Target, a DUF5675 domain-containing protein from Planctomycetota (possibly just one domain of it): MAAVTKNYRVDGRDDYTLTYQKKWNGTYEIHCSRHPHNPQSRSMNDCHLGSDGKVCVASGKEPRSLDKAKAIGMAFAEGYSHYVRTGIFPNGAKRVNV

Starting nanobody (VHH): EVQLQASGGGLVQPGGSLRLSCAASGIIFSTYLMSWYRQAPGKQREVVATISPSGIKLYQDSVEGRFTISRDMAKNTVYLQMNSLKPEDTAVYFCNALRFSDDGEDYWGQGTQVTVSS

The site centered on a helical stretch of the target from Asp67 to Glu78, flanked by loops carrying His48, Val55 and Phe89 to Asn91. The binder's CDR2 sat by target Glu78, its CDR1 reached Met74 and Ala75, and its CDR3 lay between the helix and the loops. Numbering runs sequentially along each chain, not by an antibody scheme.

All structures and outcomes here were computed, so experiments might tell a different story. Each mutant was built on and compared with the working design, the best one up to that point.

## Mutant 1: L33A, D106S

The L33A/D106S variant was predicted to bind far worse. Binder Leu33 had rested against target Met74 and Ala75, and Asp106 had formed a salt bridge with target Lys68. The mutant could not be placed reliably, plausibly because it gave up a hydrophobic contact and a charge pair at once.

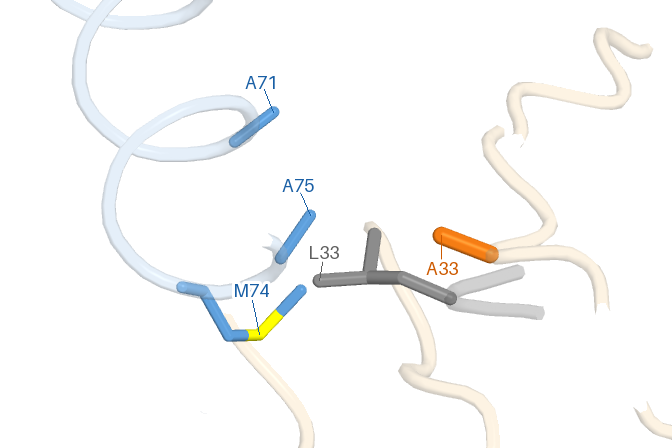
L33A near target Ala71, Met74 and Ala75, with the old side chain gray, the new one orange and target residues blue. Only one of the repeated predictions is pictured each time, with dashes for its possible hydrogen bonds; the discussion ignores those that don't recur across predictions.

## Mutant 2: I56V, F100Y, S101G

Together, I56V, F100Y and S101G seemed to help predicted binding. Binder Val56 met target Tyr8, which also gained a hydrogen bond from binder Ser52. Tyr100 kept Phe100's contacts with target His48, Val55, Ala75, Phe76 and Phe89, lost Ile72, and hydrogen-bonded to the Cys56 backbone. Gly101 made no lasting contact. The credit could not be divided, and all three entered the working design.

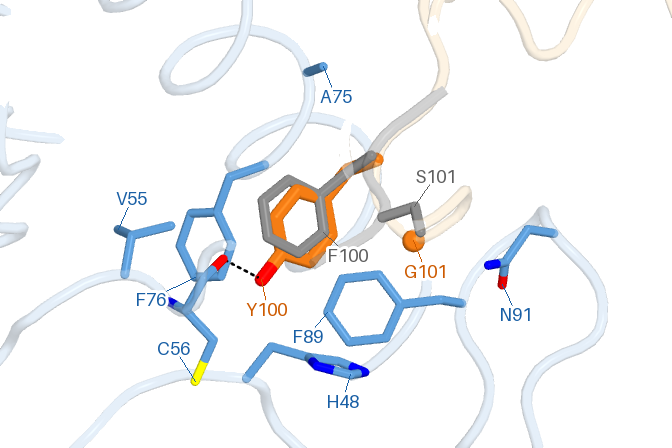
F100Y and S101G with target His48, Val55, Cys56, Phe76, Phe89 and Asn91.

## Mutant 3: L33S, Y100K

With L33S and Y100K, predicted affinity declined sharply. No dependable pose emerged. Serine is too small and polar to cover target Met74 and Ala75 as leucine had, and lysine would bring a charge into the largely hydrophobic pocket that held binder Tyr100. Either could have been responsible.

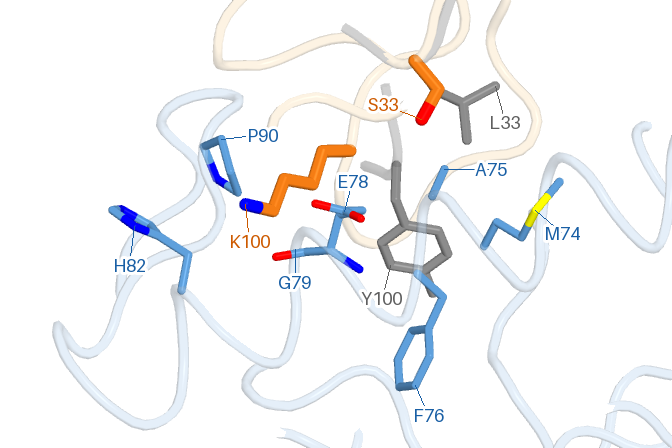
Y100K and L33S laid onto the earlier design's pose, near target Met74, Ala75, Phe76 and Glu78.

## Mutant 4: S54T, G104L

The binder with S54T and G104L was a stronger predicted hit than the working design. Binder Thr54 kept serine's hydrogen bonds to target Glu78 and its contact with Asp11, while adding nonpolar contact with Val10 and Glu78. Where Gly104 had only grazed the target, Leu104 lay against Lys61 and Ile72 and made a backbone hydrogen bond to Lys61. Both probably buried more surface, and both were kept.

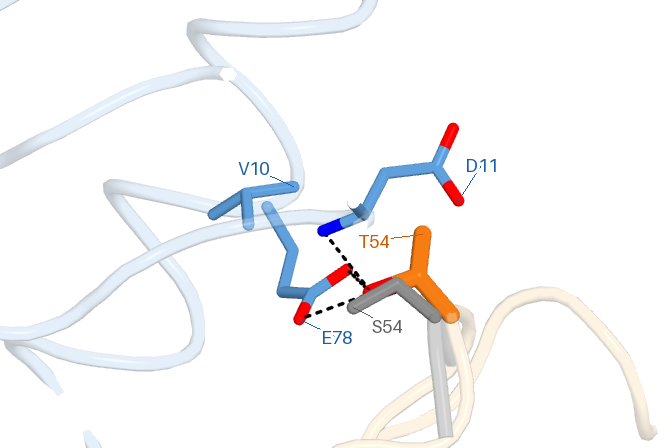
S54T with target Val10, Asp11 and Glu78.

## Mutant 5: Y32V, P53L

For this binder, Y32V with P53L hindered predicted binding. Binder position 32 stayed off the target. Pro53 had leaned on target Glu78, whereas Leu53 reached Ala75 and bonded to Glu78 through its backbone. New bonds to target Asn91 appeared, but binder Leu33, Ser52 and Thr54 each lost a contact, suggesting that CDR2 sat less snugly.

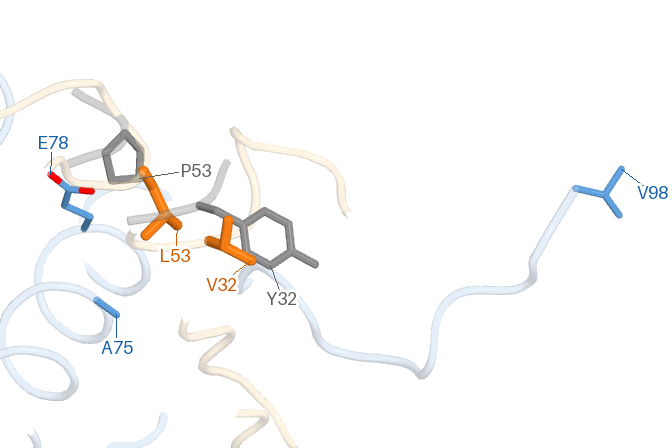
P53L and Y32V with target Ala75, Glu78 and Val98.

## Mutant 6: L98F, D102T, L104G

In the model, L98F, D102T and L104G seemed highly unfavorable to binding. Binder Phe98 traded leucine's contact with target Ala71 for Lys68, and the pose moved. Gly104 gave up the hold on target Lys61 and Ile72, while position 102 remained marginal. Crowding at 98 and lost surface at 104 were both plausible causes.

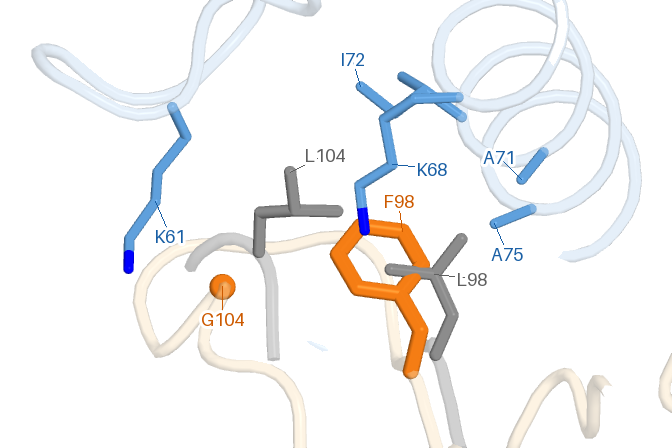
L98F and L104G with target Lys61, Lys68, Ala71, Ile72 and Ala75.

## Mutant 7: I27R, L98Y

The I27R/L98Y variant probably bound much worse, according to the prediction. Binder position 27 went from marginal contact to none. Tyr98 touched target Ala71, Ile72 and Ala75 just as leucine had, but the binder shifted, and its Leu104 lost Ile72 and the bond to Lys61. The ring may have been too bulky to sit so close to the helix.

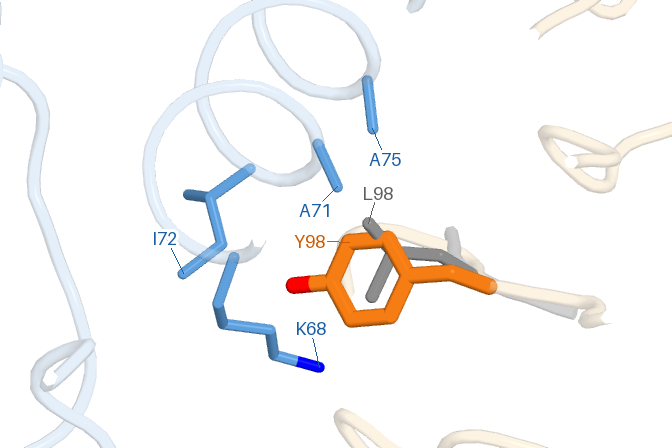
L98Y with target Lys68, Ala71, Ile72 and Ala75.

## Mutant 8: G26L, T54Y

G26L with T54Y seemed to hurt computed binding. Binder Leu26 found no steady partner. Tyr54 still covered target Val10, Asp11 and Glu78 but lost threonine's side-chain hydrogen bond to Glu78, and binder Ser52 and Pro53 no longer nestled against that glutamate. Tyrosine's hydroxyl likely sat too far out to substitute.

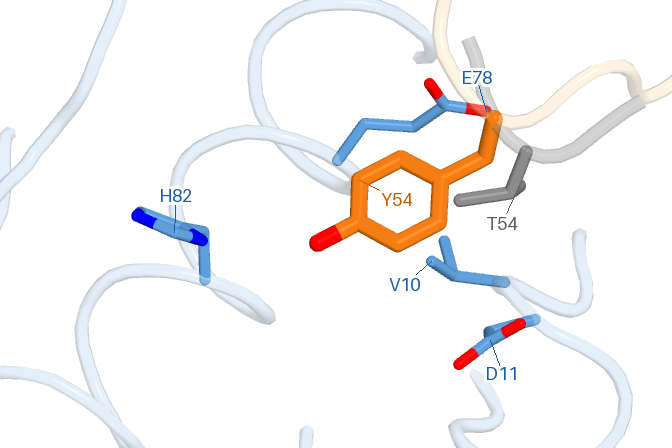
T54Y with target Val10, Asp11, Glu78 and His82.

## Mutant 9: P53T, V56I

For the P53T/V56I variant, predicted affinity declined. Binder Thr53 added hydrogen bonds to target Glu78, and Ile56 touched Met74 instead of Tyr8. The same three contacts vanished as with P53L, including binder Thr54 against target Val10. Proline's rigidity may have mattered more than extra bonds, though it was never replaced alone.

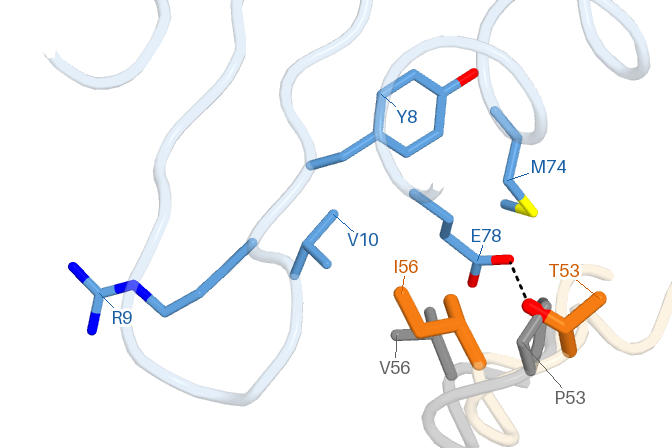
V56I and P53T with target Tyr8, Arg9, Val10, Met74 and Glu78.

## Mutant 10: S52K, L58D, R99T

The binder with S52K, L58D and R99T was a far weaker predicted hit. Binder Lys52 lost serine's hydrogen bond to target Glu78 and lay against Met74, despite the opposite charge on offer. Asp58 left Met74, a poor partner for a carboxylate. Thr99 touched target Gly92 in place of arginine's hold on Pro90 and Asn91, and binder Thr54 lost much of its grip too.

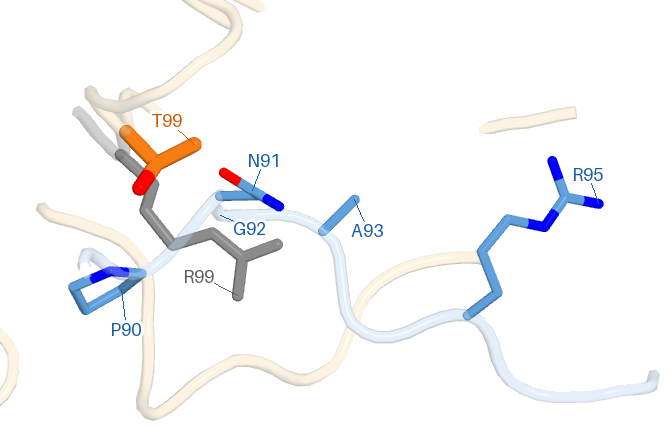
R99T with target Pro90, Asn91, Gly92, Ala93 and Arg95.

## Mutant 11: Y100W, L104M

For this binder, Y100W with L104M strongly hindered modelled binding. Binder Met104 reproduced leucine's contacts. Trp100 gained target Val57 and Ile72 but lost Ala75 and the hydrogen bond to Cys56, while binder Thr54 lost its backbone bond to target Glu78. An oversized ring may have been to blame, though the contacts hardly explained so large a drop.

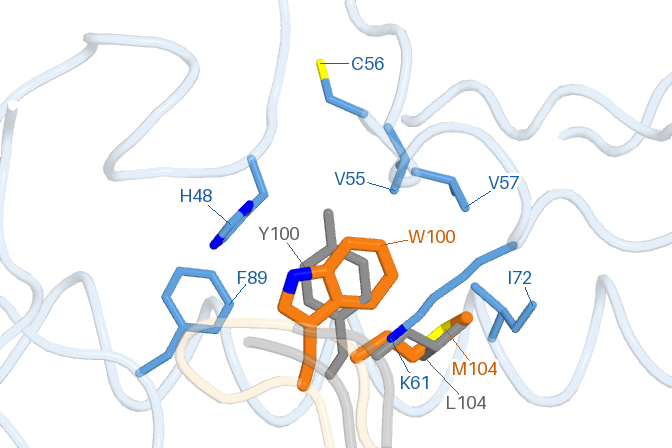
Y100W and L104M with target His48, Val55, Cys56, Val57, Lys61, Ile72 and Phe89.

## Mutant 12: I28G, L104V

I28G and L104V together seemed inconsequential for predicted binding. Binder position 28 had no steady contact either way, and Val104 preserved leucine's interactions with target Lys61 and Ile72, so a smaller aliphatic residue apparently sufficed. Gains and losses elsewhere may have cancelled out. The working design stayed unchanged.

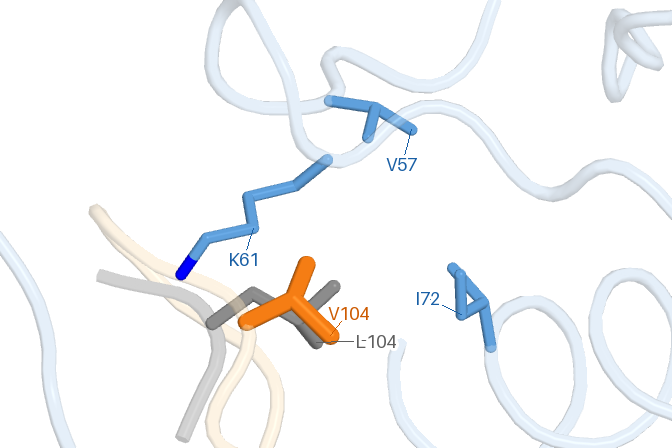
L104V with target Val57, Lys61 and Ile72.

## Mutant 13: R99S, G101R

The R99S/G101R variant was predicted to bind much worse. Binder Ser99 lost arginine's contacts with target Pro90 and Asn91. Arg101 took those over and also met His48 and Phe89, yet binder Leu98 lost target Ala75 and Leu104 lost its bond to Lys61. Moving the arginine two places along may have unseated CDR3.

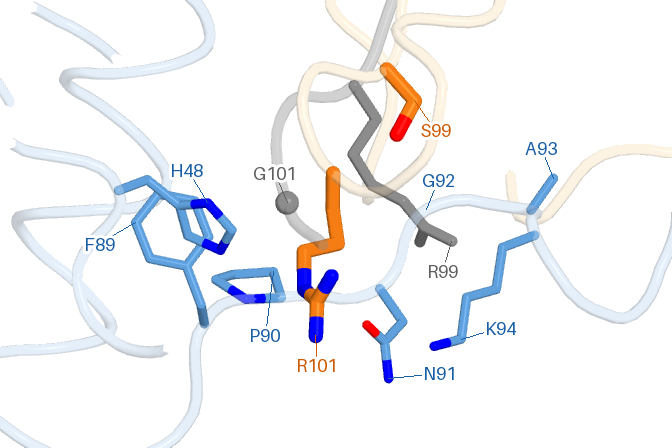
G101R and R99S with target His48, Phe89, Pro90, Asn91 and Gly92.

## Mutant 14: T50W, S52N

T50W with S52N seemed to hurt binding in the model. Binder Trp50 extended threonine's contact with target Met74 to Lys70 and Ala71, and Asn52 hydrogen-bonded to Tyr8 as well as Glu78. However, binder Thr54 left target Val10 and Asp11, as though the larger side chains had propped CDR2 away.

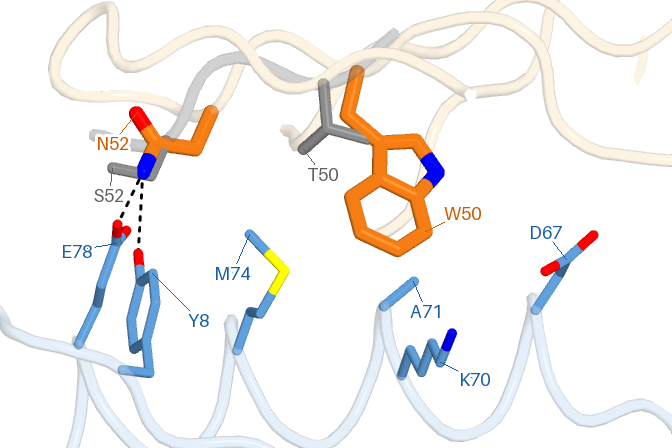
S52N and T50W with target Tyr8, Lys70, Ala71, Met74 and Glu78.

## Mutant 15: I28E, L98F

With I28E and L98F, computed affinity declined. Binder position 28 remained out of contact. Phe98 kept leucine's partners and added target Lys68, but binder Arg99 lost target Pro90 and Leu104 lost Ile72. As in the earlier mutants with a ring at 98, the added bulk appeared to come at its neighbors' expense.

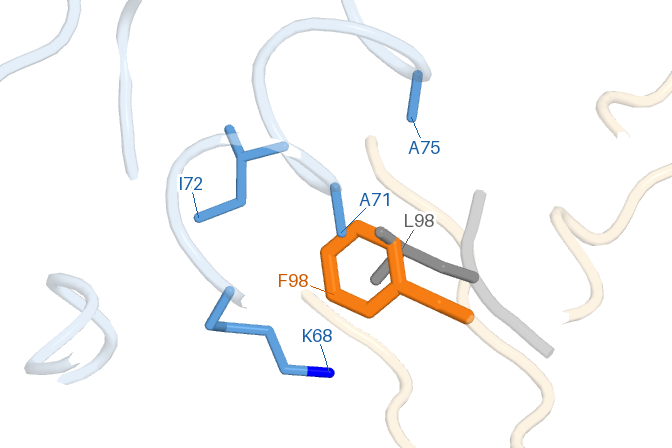
L98F with target Lys68, Ala71, Ile72 and Ala75.

## Mutant 16: Y32F, R99Q, L104P

The binder with Y32F, R99Q and L104P was a much weaker predicted hit. Binder Phe32, like tyrosine, stayed clear of the target. Gln99 still touched target Asn91 but lost the hydrogen bond there and the contact with Pro90. Pro104, which lacks a backbone NH, lost the bond to target Lys61 and swapped Ile72 for Val57. The pose also moved.

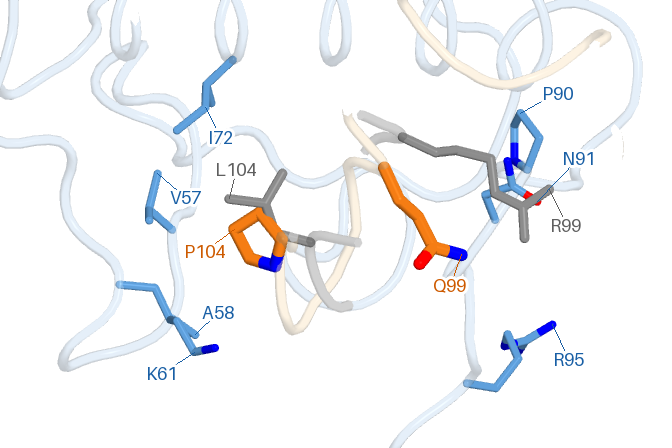
R99Q and L104P with target Val57, Lys61, Ile72, Pro90 and Asn91.

## Mutant 17: Y100I, G101Y

For this binder, Y100I with G101Y severely hindered predicted binding. Of all the target residues around binder Tyr100, Ile100 retained only Ala75. Tyr101 merely brushed target Phe89, so its ring did not fill the vacancy. Hydrophobicity alone was apparently insufficient, and the pocket seemed to need an aromatic ring's reach from position 100.

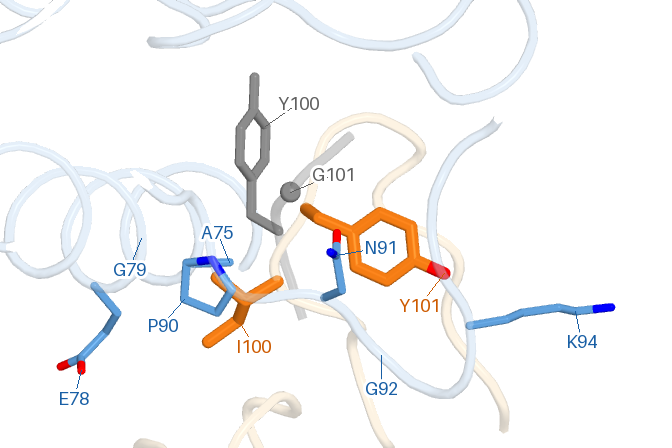
Y100I and G101Y with target Ala75, Glu78, Pro90 and Asn91.

## Mutant 18: L58P, Y100F

Placed in the working design, L58P and Y100F seemed favorable to predicted binding. Binder Pro58 kept leucine's contact with target Met74. Phe100 gave up target Cys56 and its hydrogen bond but gained Val57 and Ile72, suggesting that the hydroxyl was dispensable. Both were kept. Since Phe and Tyr each arrived in an improved mutant alongside other replacements, neither ring was shown to be superior.

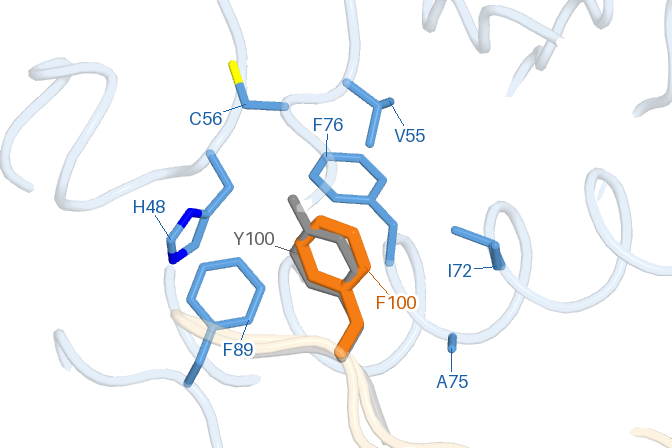
Y100F with target His48, Val55, Cys56, Ile72, Ala75, Phe76 and Phe89.

## The final design and what the target favored

Mutant 18 was the best overall, with a confidently modelled interface and far better predicted binding than the start. It carried S54T, I56V, L58P, S101G and G104L, with position 100 back at phenylalanine.

Final sequence: EVQLQASGGGLVQPGGSLRLSCAASGIIFSTYLMSWYRQAPGKQREVVATISPTGVKPYQDSVEGRFTISRDMAKNTVYLQMNSLKPEDTAVYFCNALRFGDDLEDYWGQGTQVTVSS

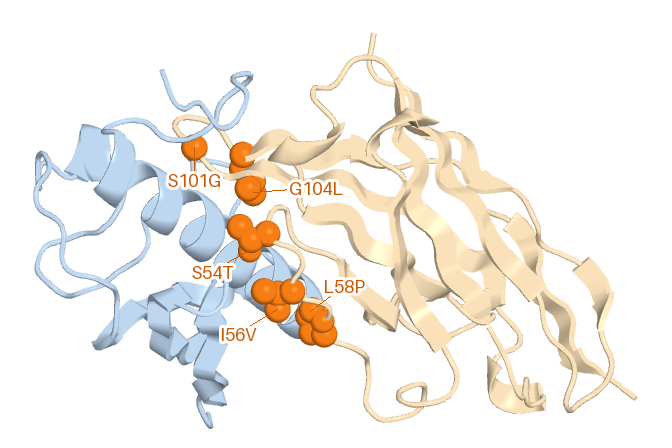
The whole final complex, with the target pale blue, the binder pale orange and side chains that differ from the start as orange spheres.

Every mutant combined replacements, so preferences at single positions remained inferences. In CDR3, the predictions favored Phe or Tyr at binder position 100, filling the pocket lined by target His48, Val55, Phe76 and Phe89. Around it they favored Leu98 against the target helix, a long Arg99 reaching target Pro90 and Asn91, a small residue at 101, and Leu or Val at 104 against target Lys61 and Ile72. Binder Asp103 and Asp106 ended up paired with target Lys61 and Lys68.

In CDR2, they favored a compact Ser52, Pro53 and Thr54 around target Glu78, with Val56 beside Tyr8. Target Met74 was best covered by uncharged side chains, namely binder Leu33, Thr50 and Pro58.

The predictions argued against shrinking binder Leu33 or Arg99, rings at 50, 54 or 98, charges at 52 or 58, Lys, Ile or Trp at 100, and Gly or Pro at 104. Extra contacts from a bigger side chain were generally not worth having when they loosened those of its neighbors.